How can one small protein complement a surface that carries both charges? The site on this target, a YHS domain-containing protein from Verrucomicrobiota, sets acidic loops beside a cluster of arginines, with methionine, cysteines and exposed backbone in the mix. All structures and binding effects here are computed, not measured, and may be mistaken.

Target: MKLVSSLIASLVFALGAHAAEQTICPIMVDCEIDEEEIVEFEGIEIYMCCGSCVTAWEKNPIYYLKVGIDLGLIPQFEKPGDDLQKKLDEVELLEQRFCPLRPENVVSPESPFVDYKGKRIYFYRDRDIDRRWIGDPEGAFQTAREEGLLPQFD

Starting minibinder, 88 residues: GPLTEEEYERYKRKFPRLFEVIEEMQESSEGSRSRDELKAFRQQLHKFRKELGKDEELRREVFELIERLAEGYISKEDAELIFDTIFP

Co-folded model of the target and the binder:
Amino acid sequence: MKLVSSLIASLVFALGAHAAEQTICPIMVDCEIDEEEIVEFEGIEIYMCCGSCVTAWEKNPIYYLKVGIDLGLIPQFEKPGDDLQKKLDEVELLEQRFCPLRPENVVSPESPFVDYKGKRIYFYRDRDIDRRWIGDPEGAFQTAREEGLLPQFD
Amino acid sequence: GPLTEEEYERYKRKFPRLFEVIEEMQESSEGSRSRDELKAFRQQLHKFRKELGKDEELRREVFELIERLAEGYISKEDAELIFDTIFP
């Protein structure tokens, strides 16, 4: 009885550990994960690629979780349970997915923003606004629209 | 100030992956790069960032190097792409 129960528990744990592995950061989606850059959600580890992604996650974890699931980048949450799914259903996503100046960086309602042409445009970092956007807002705007990065203006 | 030719070659030997990317970027048409090309450059720069790890002295040296490259060898736009990828 004890040997069979112990063997079954070990097999289930090992199979769960190998069933799905994260490879790409769910916030900076062109970057491989770094095993030292870890957040947790409901006791399950999620890996990032850098400290700035950990900082972003911590401002709105369930938002980035929903986006990461939608992008297929967090396989350990591919099938959330009923309670988590209820919470995910309550998250209202921005129309904008990515920063217009860093097109692989996911933004959230807590991200830095400008108000431009009657709508908000979100950026990954404050310095995207201070160093790049402010020098030529209309040029950056038109480039980002041409790339499909600002669907709230379509 | 901008790098001398001797300094450029010294840094190229010290940071070969960075300079491989820089020289590939210089060979491409800056105004006509596709999203896929830019993504490939960023992915190679992420590899370089991981090679630097958390060595703060090396990271500071690379930060200053890119500033100096922007004074004579690469455009401001390319320097910003490199900065944003290595120091996210």

Each trial mutates the parent, meaning the best design so far.

Trial 1 makes H46→R/F87→Y. The binder's H46, in helix 3, packs against target M28, D30 and C31 and hydrogen-bonds to D30, while F87, in the tail, bonds through its backbone to target R127. Variant and parent are predicted to bind about equally: true or false?

Result: False; the variant is predicted to bind far worse. No reliable bound arrangement emerges, and either mutation could be responsible.

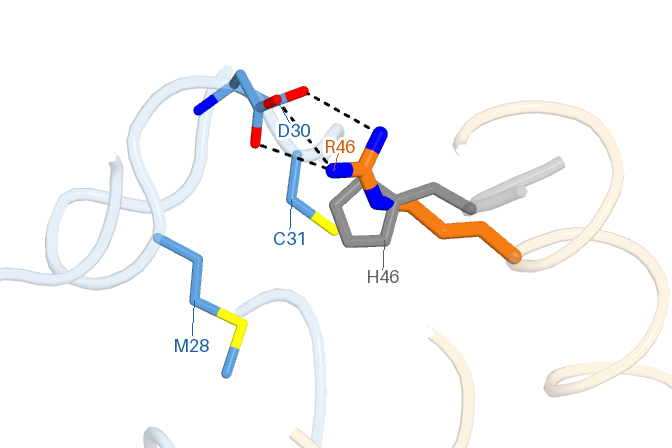
H46→R beside target M28, D30 and C31, with the old side chain gray, the new one orange and target residues blue. Throughout, dashed lines are the polar contacts of just the one model drawn; only those that persist from model to model count as bonds in the text.

Trial 2 makes F83→E in helix 5, where the phenylalanine only grazes target R127. Would you estimate that this improves, impairs or maintains binding?

Result: It likely maintains binding, and the parent stays. The glutamate also just brushes R127, so its charge seems to find no partner.

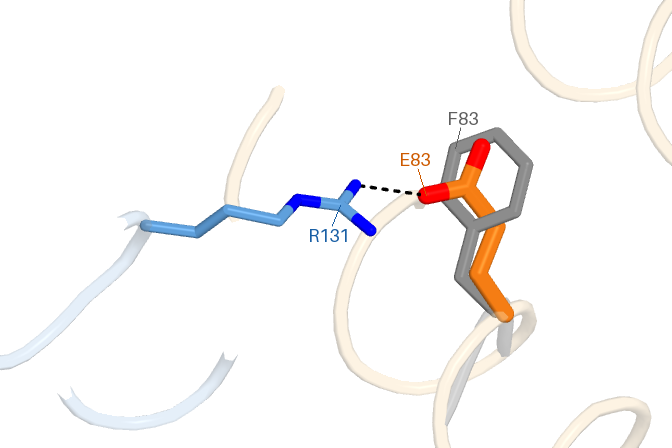
F83→E with target R131.

Trial 3 makes H46→R/F83→Y, replacing the histidine against target M28, D30 and C31 and the ring at the edge of target R127. How would this change predicted engagement?

Result: It greatly weakens predicted engagement, leaving no dependable pose. Suspicion falls on H46→R, shared with trial 1, though neither trial isolates it.

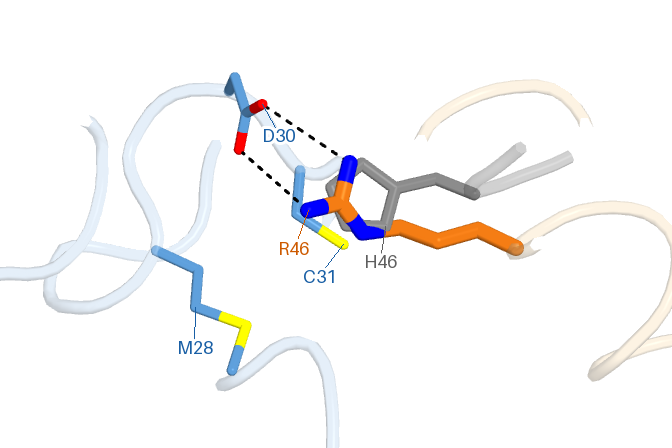
H46→R with target M28, D30 and C31.

Trial 4 makes K50→E/E80→K. K50, in helix 3, hydrogen-bonds to the backbone of target E32 and I33; E80, in helix 5, lightly touches target R131 and R132. Does the pair improve predicted binding, or is it a liability?

Result: It is predicted to be a severe liability, and the binder cannot be placed with confidence. Each mutation puts a charge near like charges on the target, so repulsion is plausible at both positions.

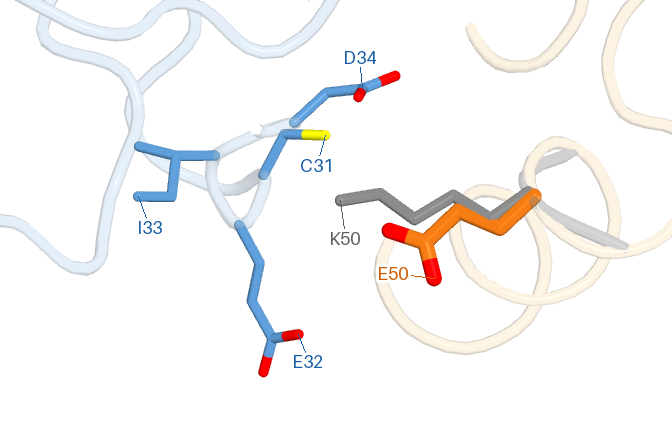
K50→E, laid onto the parent's pose, with target C31, E32, I33 and D34.

Trial 5 makes K50→R/E80→Y, again replacing the lysine on the target's E32 and I33 backbone and the glutamate near its R131 and R132. Predicted binding stays about the same: true or false?

Result: False; the variant is predicted to bind better and becomes the parent. R50 forms a salt bridge with target E32 while keeping the bond to I33, and Y80 packs against target R132, although H46 loses its packing with M28. Arginine suits an acidic loop, and an aromatic ring can lie along an arginine, so either mutation may contribute.

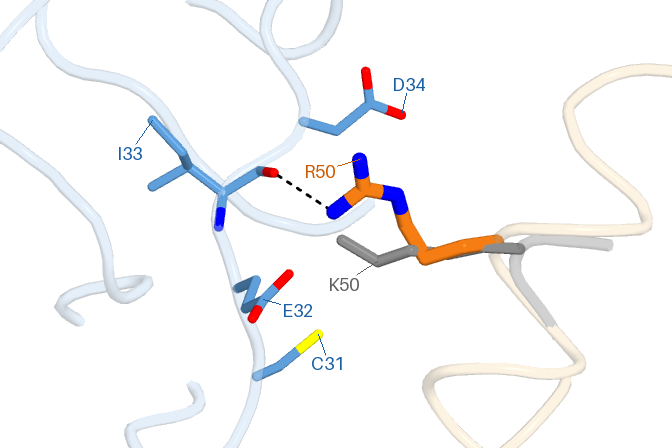
K50→R with target C31, E32, I33 and D34.

Trial 6 makes K54→E/P88→Q. K54, in the loop after helix 3, forms a salt bridge with target E37. The terminal P88 rests against target M28 and C50 and bonds through its backbone to R125. Do you expect binding to improve, suffer or hold?

Result: It likely suffers badly, with no credible complex predicted. Reversing a paired charge or removing proline's compact nonpolar ring could each explain this.

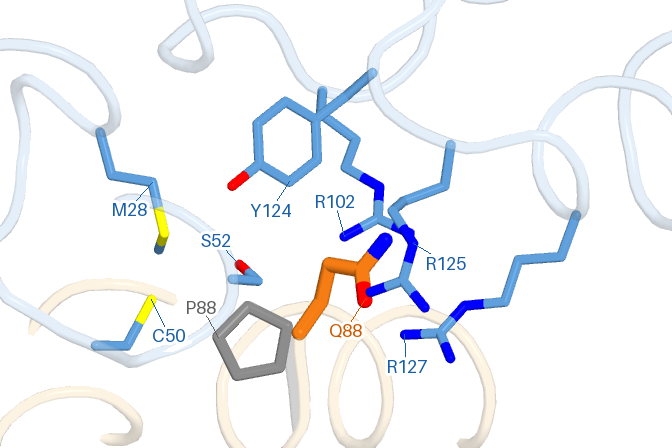
P88→Q, laid onto the parent's pose, with target residues including M28, C50, R102 and R125.

Trial 7 makes H46→R alone. In this parent, the histidine packs against target D30 and C31 and hydrogen-bonds to D30. What happens to predicted engagement?

Result: Predicted engagement weakens. R46 gains a salt bridge with target D30, and Y80 bonds to the backbone of target R131. However, the binder's R49 and R50 lose their bonds to the backbone of target C49 and I33, and K54 loses target E37. The longer side chain probably unsettles its neighbors, costing more than its salt bridge earns.

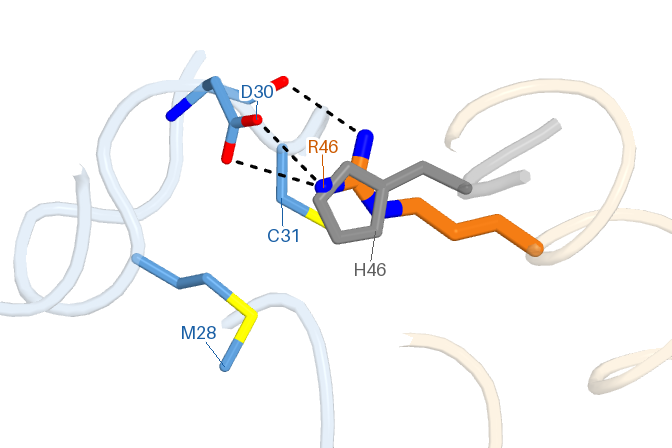
H46→R with target M28, D30 and C31.

Trial 8 makes H46→R/E71→R, changing the histidine on target D30 and C31 along with a helix 4 glutamate that has no lasting target contact. Is this a predicted gain or a liability?

Result: It is a predicted liability. R71 finds no steady partner, while R46 again pairs with target D30 and the binder's R49 and R50 again lose their backbone bonds. The resemblance to trial 7 points to R46.

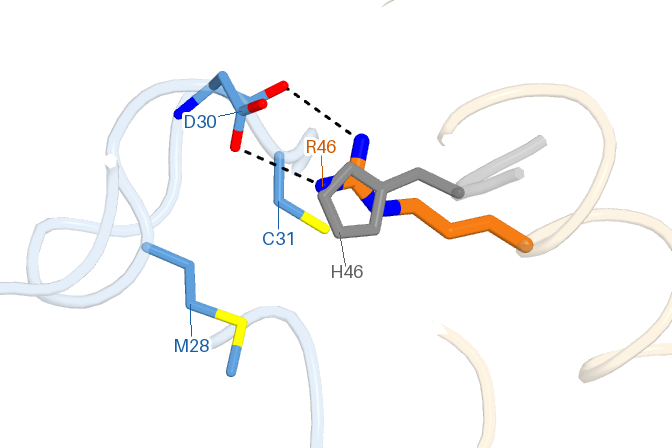
H46→R with target M28, D30 and C31.

Trial 9 makes L38→K/L81→I, in helices 3 and 5. Neither leucine touches the target consistently. Variant and parent should bind about equally in the model: true or false?

Result: False; the variant is predicted to bind better, and both mutations carry forward. K38 reaches target E147 in a salt bridge, H46 regains target M28, and I81 makes no steady contact. The added charge pair is the likelier cause, though it is not tested alone.

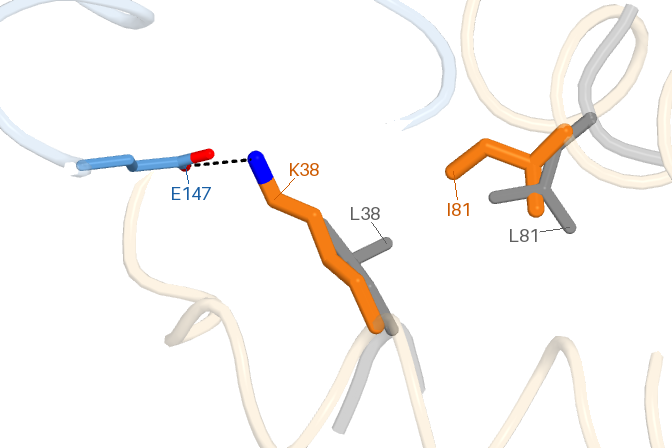
L38→K/L81→I with target E147.

Trial 10 makes Y80→W/D84→Q in helix 5. Y80 packs against target R132 and now bonds to the backbone of R131. D84 forms salt bridges with target R102, R127 and R132, also packs and backbone-bonds with R102, and lies near the like-charged D128. Is binding likely to improve, decline or hold?

Result: It likely declines. W80 keeps the packing but not the hydrogen bond, and Q84 only packs against target R102. A new backbone bond from P88 to target R127 does not compensate. The acid's bridges probably outweigh any repulsion from D128, though tryptophan may share the blame.

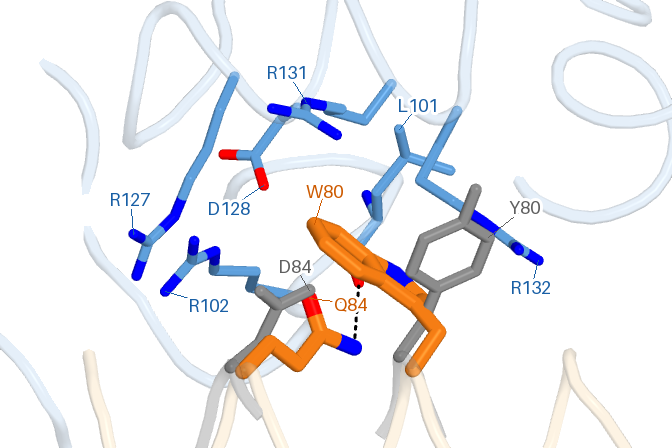
Y80→W/D84→Q with target R102, R127, D128, R131 and R132.

Trial 11 returns to F83→E on the current parent, where the phenylalanine still only skims target R127. How would it change predicted engagement here?

Result: It strengthens predicted engagement, and the variant becomes the parent. E83 now forms a salt bridge with target R131, which it lacked in trial 2. The intervening mutations, perhaps including the nearby E80→Y, seem to make that pairing possible.

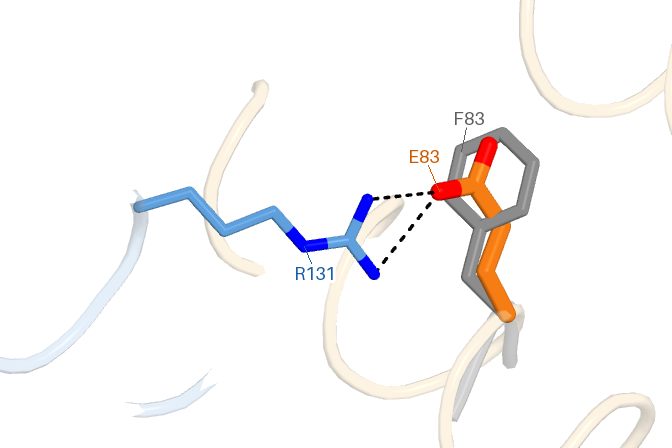
F83→E with target R131.

Trial 12 makes F87→L at the tail residue whose backbone bonds to target R127. Does it help predicted binding, or is it a liability?

Result: It is predicted to be a major liability. L87 packs against target R125 and R127, but the backbone bond disappears and the binder shifts. Its Y80 and D84 pick up new contacts, while R49 loses target C49, K54 loses target D34 and D84 loses target R131. Phenylalanine's shape may hold the tail in register, which its lone backbone contact would not suggest.

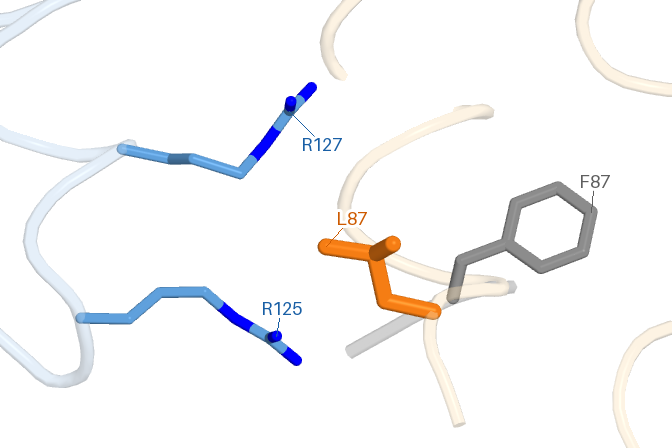
F87→L with target R125 and R127.

Trial 13 makes S28→K/G31→A in a binder loop with no sustained target contact. Predicted binding is about equal to the parent's: true or false?

Result: True, about equal in the prediction, so the parent stays. Neither new residue engages the target. Elsewhere, the binder's R35 and I81 gain packing with target E147 and R132, and H46 loses M28, changes that may cancel.

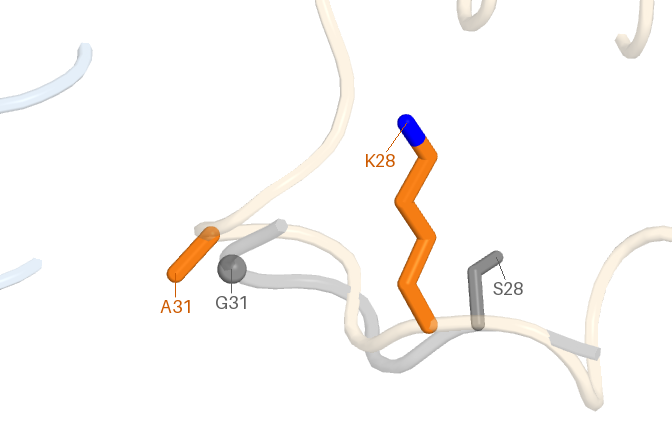
S28→K/G31→A, with no target residue close enough to draw.

Trial 14 makes G31→A/R59→K, in that loop and helix 4, where neither residue steadily meets the target. Would you expect binding to be improved, impaired or maintained?

Result: It is likely maintained, and neither mutation is kept. H46 loses target M28, but both new residues remain off the interface, probably explaining the indifference.

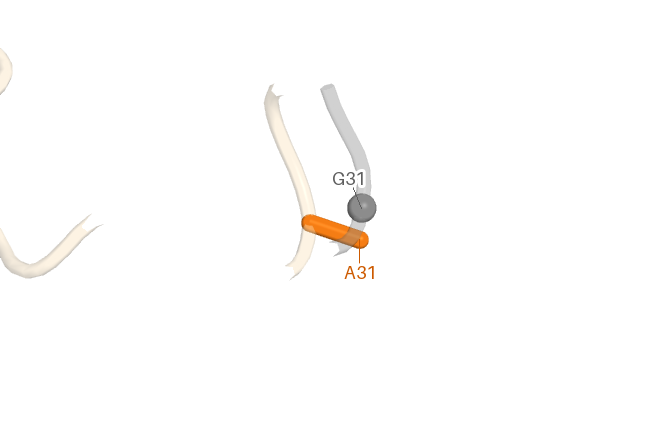
G31→A, with no target residue close enough to draw.

Trial 15 makes R49→H/E77→R. R49, in helix 3, hydrogen-bonds to the backbone of target C49, and E77, in helix 5, forms a salt bridge with target R132. How would predicted engagement respond?

Result: Predicted engagement weakens sharply, with no trustworthy pose. Histidine may be too short to reach the backbone, and R77 would face a like charge; their effects cannot be separated.

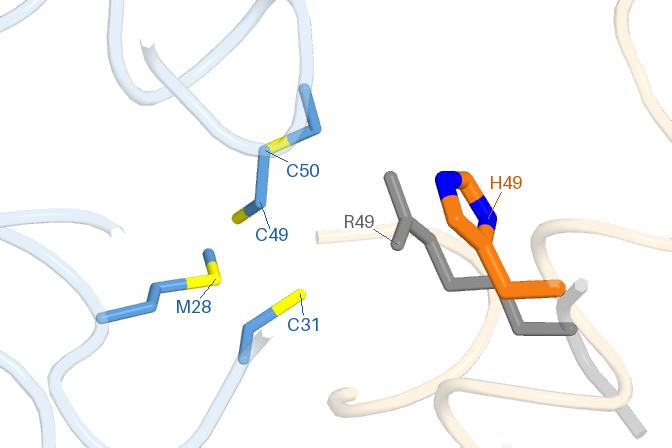
R49→H with target M28, C31, C49 and C50.

The best design comes from trial 11 and carries L38→K/K50→R/E80→Y/L81→I/F83→E. It is predicted to bind far better than the start, with a confidently modelled interface.

Final sequence: GPLTEEEYERYKRKFPRLFEVIEEMQESSEGSRSRDEKKAFRQQLHKFRRELGKDEELRREVFELIERLAEGYISKEDAYIIEDTIFP

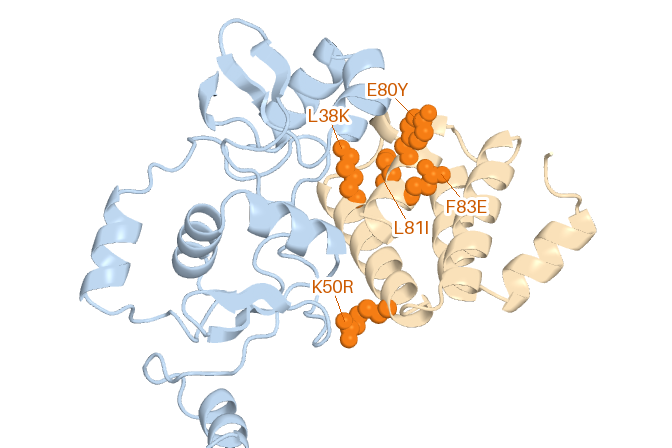
The final complex, with the target pale blue, the binder pale orange and side chains that differ from the start as orange spheres.

What does this target want? The predictions favor a binder with a basic side and an acidic side. Along and just beyond helix 3, the binder's K38 meets target E147, R42 meets D30, R50 meets E32 and I33, and K54 meets D34 and E37. Among them, a compact H46 fits against target M28, D30 and C31, and a long R49 reaches the backbone of target C49.

On helix 5, the predictions favor acids at binder positions 77, 83 and 84 facing the target's arginines, with D84 at the center and tyrosine at 80 lying against R131 and R132. In the tail, they favor keeping F87, and P88 against target M28 and C50.

They disfavor arginine at 46 and leucine at 87, each tested alone. On the evidence of paired mutations, they also discourage reversing the charge at 50, 54 or 77, or neutralizing 84. A new contact tends to pay off only when the surrounding ones survive.